The binder covered a patch of a bacterial type II toxin-antitoxin system RelE/ParE family toxin where several strands and a loop near the N-terminus lie beside the last helix and the C-terminal tail. The binder was a nanobody, numbered here sequentially rather than by an antibody scheme. All structures and binding changes were computed, not measured in the lab.

Target sequence: MNYTIEYYSEEVRLEVDQLPMGMRVRYQHLVERMEIYGSNLGEPHTSPFGDGLFELRIKGSDGIARVFYCTLTGKRIVMLHSFIKKTQKTPSAERKKAETRMKEVKHGW

Starting binder: QLQLVESGGGLVQAGGSMRLSCAASRNVDKMMRGWHRQAPGKQRELVAKIVGLVPFYADSVKGRFTISRDNTKNTVYLQMNSLKVEDTAVYYCAAYDSETEEDYWGQGTQVTVSS

Predicted starting complex, target first:
């Protein structure tokens, strides 16, 4: 059974769609693997951050695109937040944004 | 303050369809929105919620109910198809603001499914 890839917002979808061609092709390949194998493809492609938060890394000539995502029951993967940085460390503001969005998608009332 | 007003409830035969609407008094684009219901003698339960573009459904309504939103109208909808007598309840619109950590609730609208 395949996993389903969903996007938190149209903005996140557009950010990924507007990646440089090389990165976009690599992103598409990684997503196809996630659809078959699930959320954890392993280093260097994915890193877990705990509580079901993951980071997907897409290397390109002009930097690294990073996409935070989380898992939900029913084989659902939600792309929460994307950005391109030239640094090795994920800035705390970007991580916090993804964590807030994960909290929202998991909030039960 | 945020006010949520439900509409669209009423009486429907089993197997029928009904669409609920919930209008918000101000912009709610960044809020999680959802529908809960409370049947007589039961606890209020989540029916569906939508966070950004991501929907969630209770198992009892999956495949029959669809949540959607129109942010140009500050409105969230619940399309209910293949209705069952067990769907009879008061339906409440809800919103959650993750920045303030506040929940908001509408007054509810009655849905009655007759056999």

At the start, the binder's CDR2 reached across target Y8, L72, R76, V78 and V105, while residues from CDR1, CDR3 and the framework surrounded the target's terminal W109.

Round 1 tried Y96E in CDR3, where the tyrosine had rested against target H107 and W109. Our model estimated that the edit diminished binding. No reliable pose emerged, but a short, charged glutamate was probably a poor substitute for an aromatic surface beside two rings.

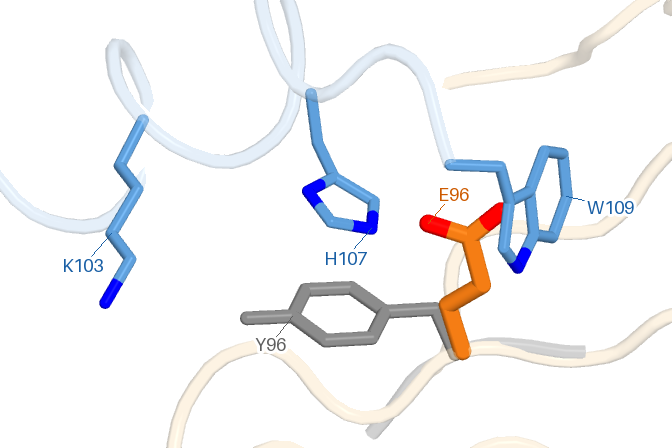
Y96E laid onto the earlier pose, with the old side chain gray, the new one orange, and target K103, H107 and W109 blue. Each close-up shows one of several predicted models, with close polar atoms joined by dashes; the discussion ignores those that don't recur across predictions.

Round 2 combined R33Y and G34A in CDR1, at positions that had only grazed target W109. Should the binder carry both, its affinity was predicted to fall sharply. The variant could not be placed with confidence. Even a methyl group may have crowded position 34, though the tyrosine could equally have been responsible.

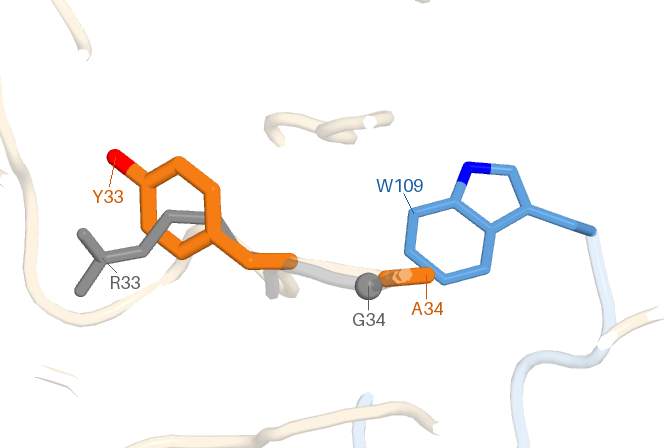
R33Y and G34A laid onto the earlier pose beside target W109.

Round 3 paired G34W, at the edge of target W109, with Y96M, which replaced the ring lying against target H107 and W109. This variant was predicted to bind less tightly than the best design so far. Its pose was uncertain, and either added bulk at 34 or lost aromatic packing at 96 could have accounted for the drop.

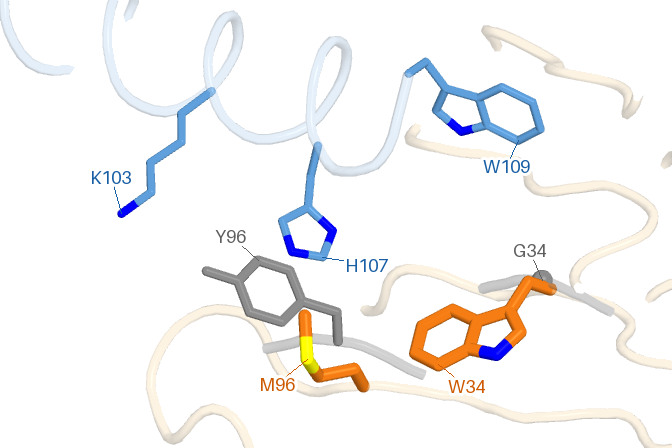
G34W and Y96M with target K103, H107 and W109.

Round 4 made R33S and G34L, again changing the CDR1 residues that brushed target W109. The model estimated that the pair greatly diminished binding, and it gave no dependable pose. Every variant so far that replaced G34 had lost ground, suggesting a need for glycine's small size or backbone freedom, although none changed it alone.

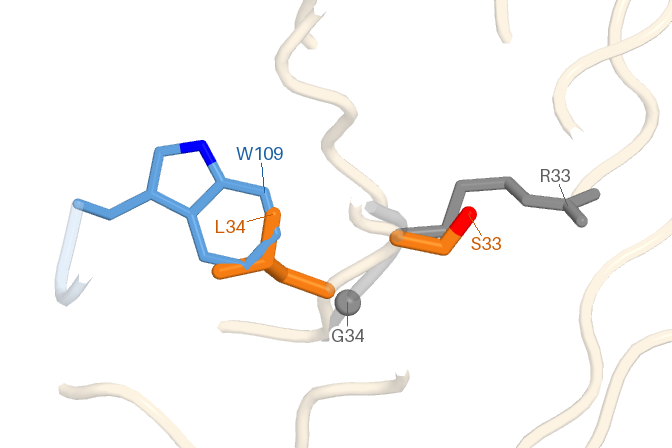
R33S and G34L laid onto the earlier pose beside target W109.

Round 5 introduced M32K and R33L in CDR1. The methionine had lain against target H107 and W109, while the arginine hardly reached W109. With these edits, affinity was expected to rise, and the variant became the best design so far.

K32 lay against target E104 and W109 and hydrogen-bonded to the backbone of G108, while L33 stayed peripheral. The binder gave up packing from L53 to target Y8 and from Y96 to target H107, plus a salt bridge from E101 to target K103. The gain could have come from the new hydrogen bond or from an effect of leucine on the loop's shape.

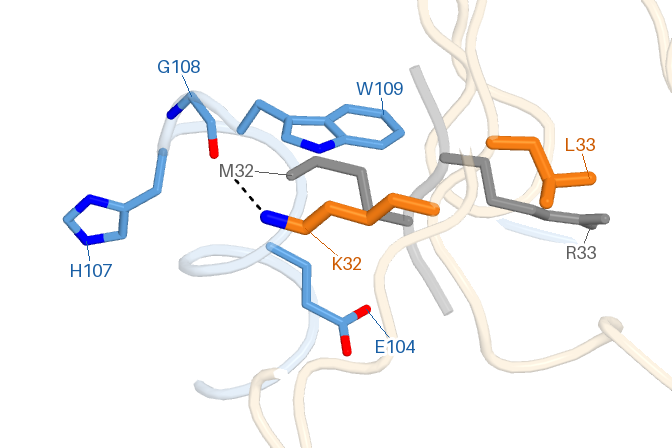
M32K and R33L with target E104, H107, G108 and W109.

Round 6 added V54Y in CDR2 and S98K in CDR3 to that design. The valine had nestled against target V78 and V105, and the serine had skimmed target E104. The variant was modelled as binding far less tightly than the best design so far. With no trustworthy pose, one possible explanation was that tyrosine overfilled a site suited to valine; the lysine's share was unknown.

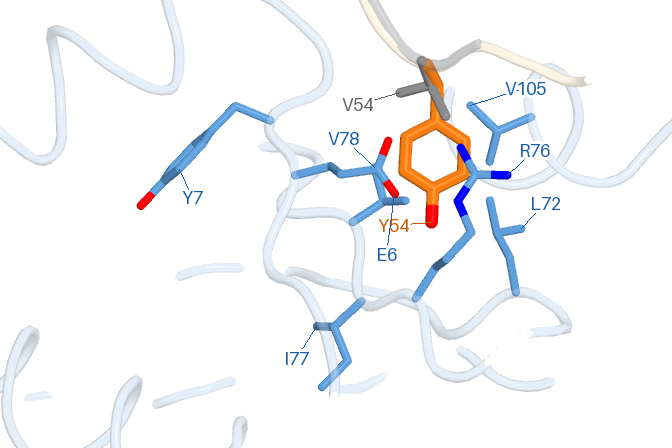
V54Y laid onto the earlier pose among target residues including L72, R76, V78 and V105.

Round 7 made V51R and L53V in CDR2. V51 had contacted target E104 and V105, while L53 had touched target S9 and shared a backbone hydrogen bond with Y8. Our model estimated a large loss of binding and settled on no clear pose. Arginine may have been too long to fit against the helix, or the beta-branched valine may have disturbed the backbone pairing.

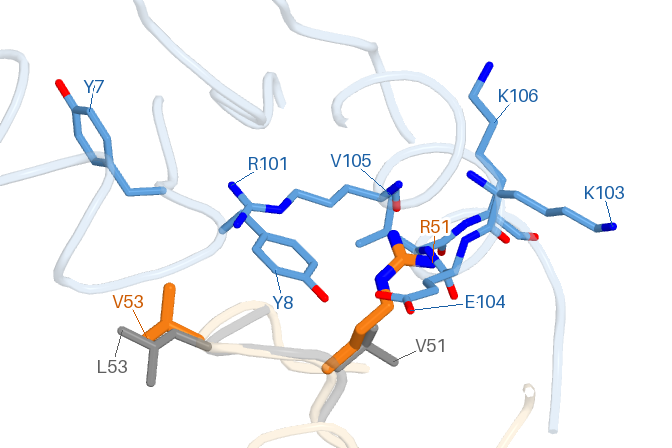
V51R and L53V laid onto the earlier pose near target Y8, E104 and V105.

Round 8 tested P55T in CDR2 with S98F. The proline's backbone had hydrogen-bonded to target R76, and the serine had made slight contact with target E104. Should the binder carry both, its predicted affinity would hold about steady, so neither was kept.

T55 preserved the bond, as one might expect of a backbone contact. F98 lay against target E104 and H107, and binder K32 and Y96 also gained contacts with that histidine. These additions did not explain the flat result, unless threonine carried an offsetting cost.

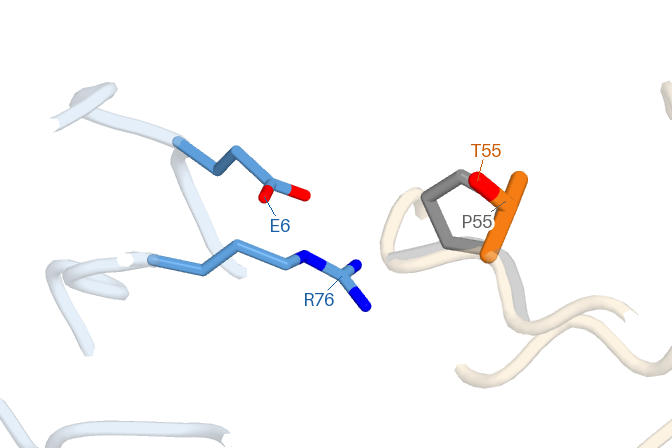
P55T with target E6 and R76.

Round 9 combined L33I, on the fringe of target W109, with F56E, replacing a CDR2 ring that had covered target L72 and V105. The variant was computed to bind far less tightly than the best design so far.

I33 remained marginal and E56 only brushed target R76. Binder L53 lost its hold on target Y8 and S9, and V54 left target V78, although K32 and Y96 gained contacts with target H107. Placing a charge on a hydrophobic patch probably loosened CDR2, but the edits were not tested separately.

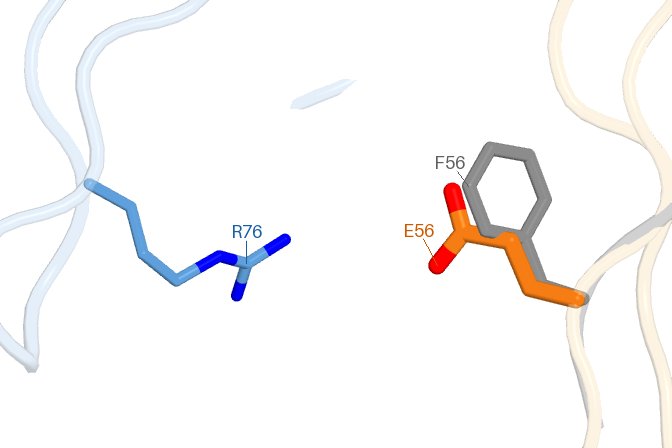
F56E near target R76, with the old binder laid onto the new pose.

Round 10 tried L53Y with A95I in CDR3. The leucine had paired with the backbone of target Y8 and touched S9, whereas the alanine scarcely met target W109. The model estimated that binding was greatly diminished. No convincing pose was found, and either larger side chain might have been hard to accommodate.

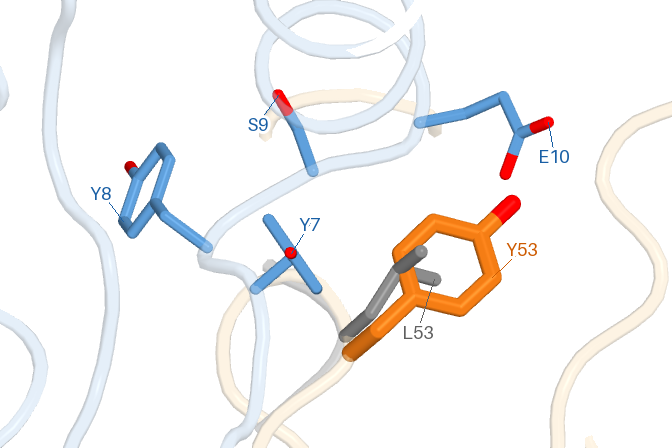
L53Y with target Y7, Y8, S9 and E10.

Round 11 paired S98F with E101K in CDR3. The serine had grazed target E104, and the glutamate had no stable partner on the target. With both edits, affinity was predicted to rise, and this became the best design so far.

F98 again covered target E104 and H107, K101 made no lasting contact, and Y96 lost its packing against target W109. The phenyl ring plausibly supplied surface that serine lacked, while lysine may have eased repulsion near target E104. Since S98F had brought no gain alongside P55T, it could not be given the credit alone.

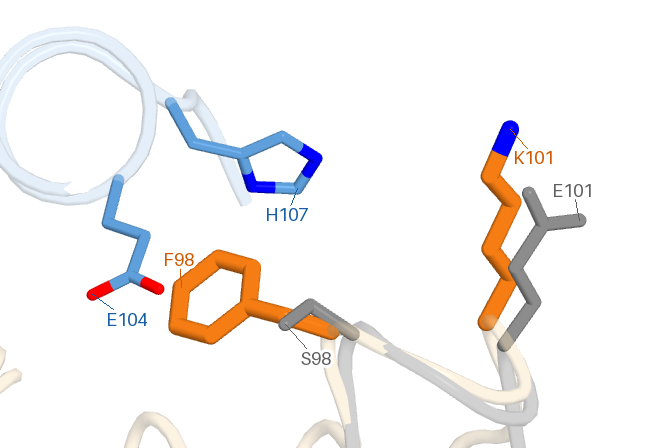
S98F and E101K with target E104 and H107.

Round 12 applied L53G and K101E to the new design. The leucine had bonded through its backbone to target Y8 and leaned on S9 and E10; the lysine had no regular contact. Predicted binding was far weaker than for the best design so far.

G53 kept the backbone bond but lost the packing, while Y96 regained target W109. The missing side chain and a more flexible loop were likely costs, though reversing the charge at 101 may also have mattered.

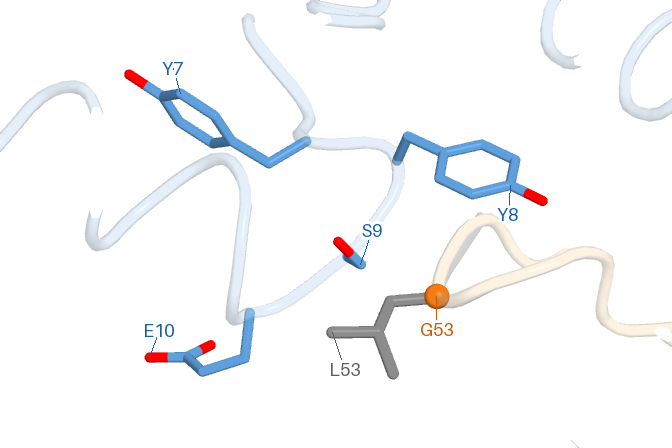
L53G with target Y7, Y8, S9 and E10.

Round 13 made the single edit V51P, where valine had sat against target E104 and V105. Our model estimated that it sharply diminished binding. The pose was unresolved, but proline restricts the backbone and removes an amide hydrogen, so it may have distorted CDR2.

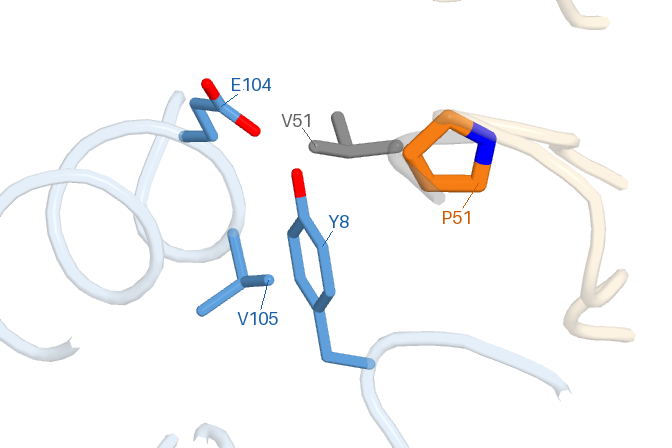
V51P with target Y8, E104 and V105.

Round 14 combined F56L with A94L in CDR3. The phenylalanine had spanned target L72 and V105, and the alanine had abutted target W109. Should the binder carry the pair, its affinity was expected to fall. L94 still met target W109, but L56 merely grazed target R76. As in round 9, the hydrophobic contacts went with the ring, suggesting that reach mattered as well as nonpolar character, although crowding at 94 remained possible.

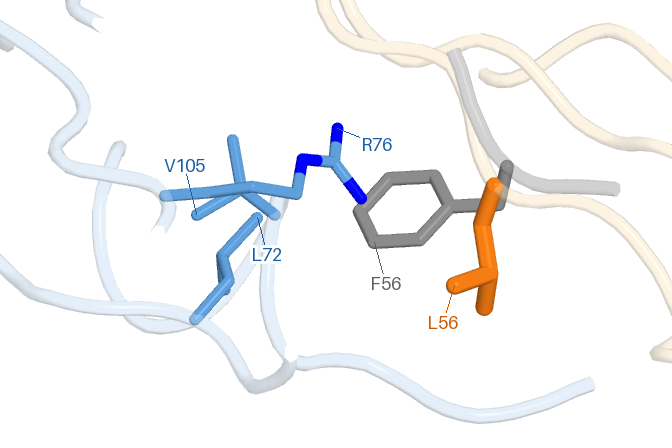
F56L with target L72, R76 and V105.

Round 15 made L53V and P55W, at residues whose backbones had bonded to target Y8 and R76 respectively. The leucine had also touched target S9 and E10. The variant was predicted to bind much less tightly than the best design so far. It lacked a reliable pose, and branching at 53 or bulk at 55 could have pulled those bonds out of alignment.

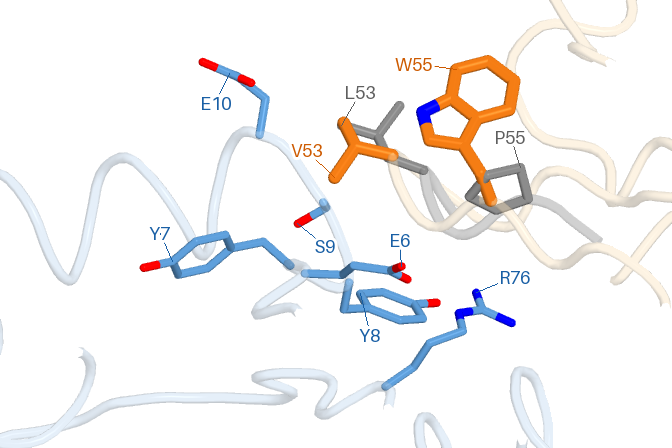
L53V and P55W with target residues including Y8, S9, E10 and R76.

Round 16 tried K32M, returning to the starting residue. The lysine had hydrogen-bonded to target H107 and the G108 backbone while resting on W109. The model estimated that the edit boosted binding, making this the best design so far.

M32 packed against target H107 and W109, and Y96 recovered its contact with target W109. Nonpolar packing apparently served better than hydrogen bonds from a charge that is costly to bury. This pointed to R33L as the useful edit in round 5, although CDR3 had changed in between.

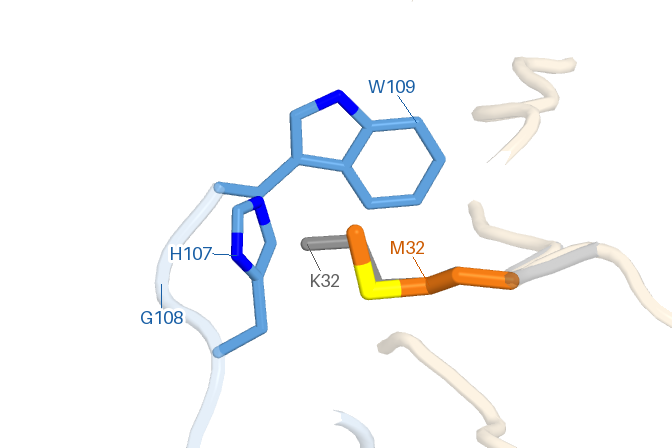
K32M with target H107, G108 and W109.

Round 17 paired G34W with F98H. The glycine had lightly touched target W109, and the phenylalanine had covered target E104 and H107. With these edits, affinity was predicted to fall steeply.

H98 retained only target E104, and W34 found no stable contact. Target W109 lost binder M32, H36 and A94 and met L46 and F56 instead. The new tryptophan may have displaced the target's own from its pocket, with reduced packing at 98 perhaps adding to the loss.

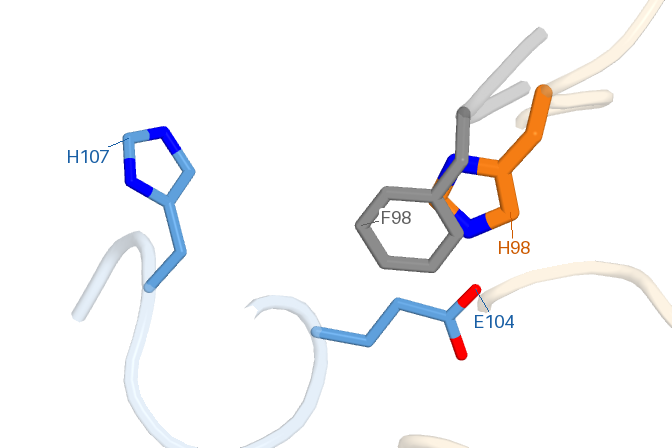
F98H with target E104 and H107.

The best design overall came from round 16. It carried R33L, S98F and E101K, had a confidently modelled interface, and was predicted to bind far better than the start.

Final binder: QLQLVESGGGLVQAGGSMRLSCAASRNVDKMMLGWHRQAPGKQRELVAKIVGLVPFYADSVKGRFTISRDNTKNTVYLQMNSLKVEDTAVYYCAAYDFETKEDYWGQGTQVTVSS

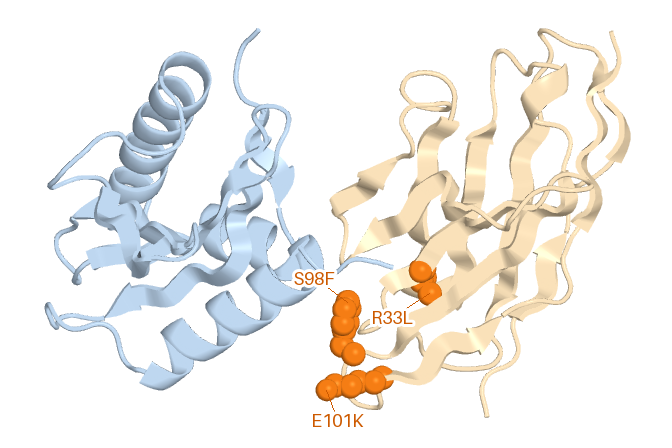
The final complex, with the target pale blue, the binder pale orange, and the side chains changed by R33L, S98F and E101K as orange spheres.

The predictions favored a binder that enclosed target W109 with M32, H36, K49, A94 and Y96, with hydrogen bonds from D103 to that tryptophan and from K49 to the target H107 backbone. Methionine was preferred to lysine at 32, and the better designs kept an aromatic ring at 96 and glycine at 34. F98 extended the packing over target E104 and H107. L33 and K101 accompanied gains that their own contacts did not explain.

In CDR2, the predictions favored closely fitting hydrophobic side chains: V51 against the target helix, L53 beside target S9, V54 on target V78 and V105, and F56 across target L72 and V105. The backbones of binder 53 and 55 bonded to target Y8 and R76, with threonine apparently tolerated at 55. The changes to avoid were proline or arginine at 51, replacing L53 or G34, large rings at 54 or 55, and removing the rings at 56 or 96. Apart from V51P, these cautions rested on paired edits, so the cost of each remained an inference.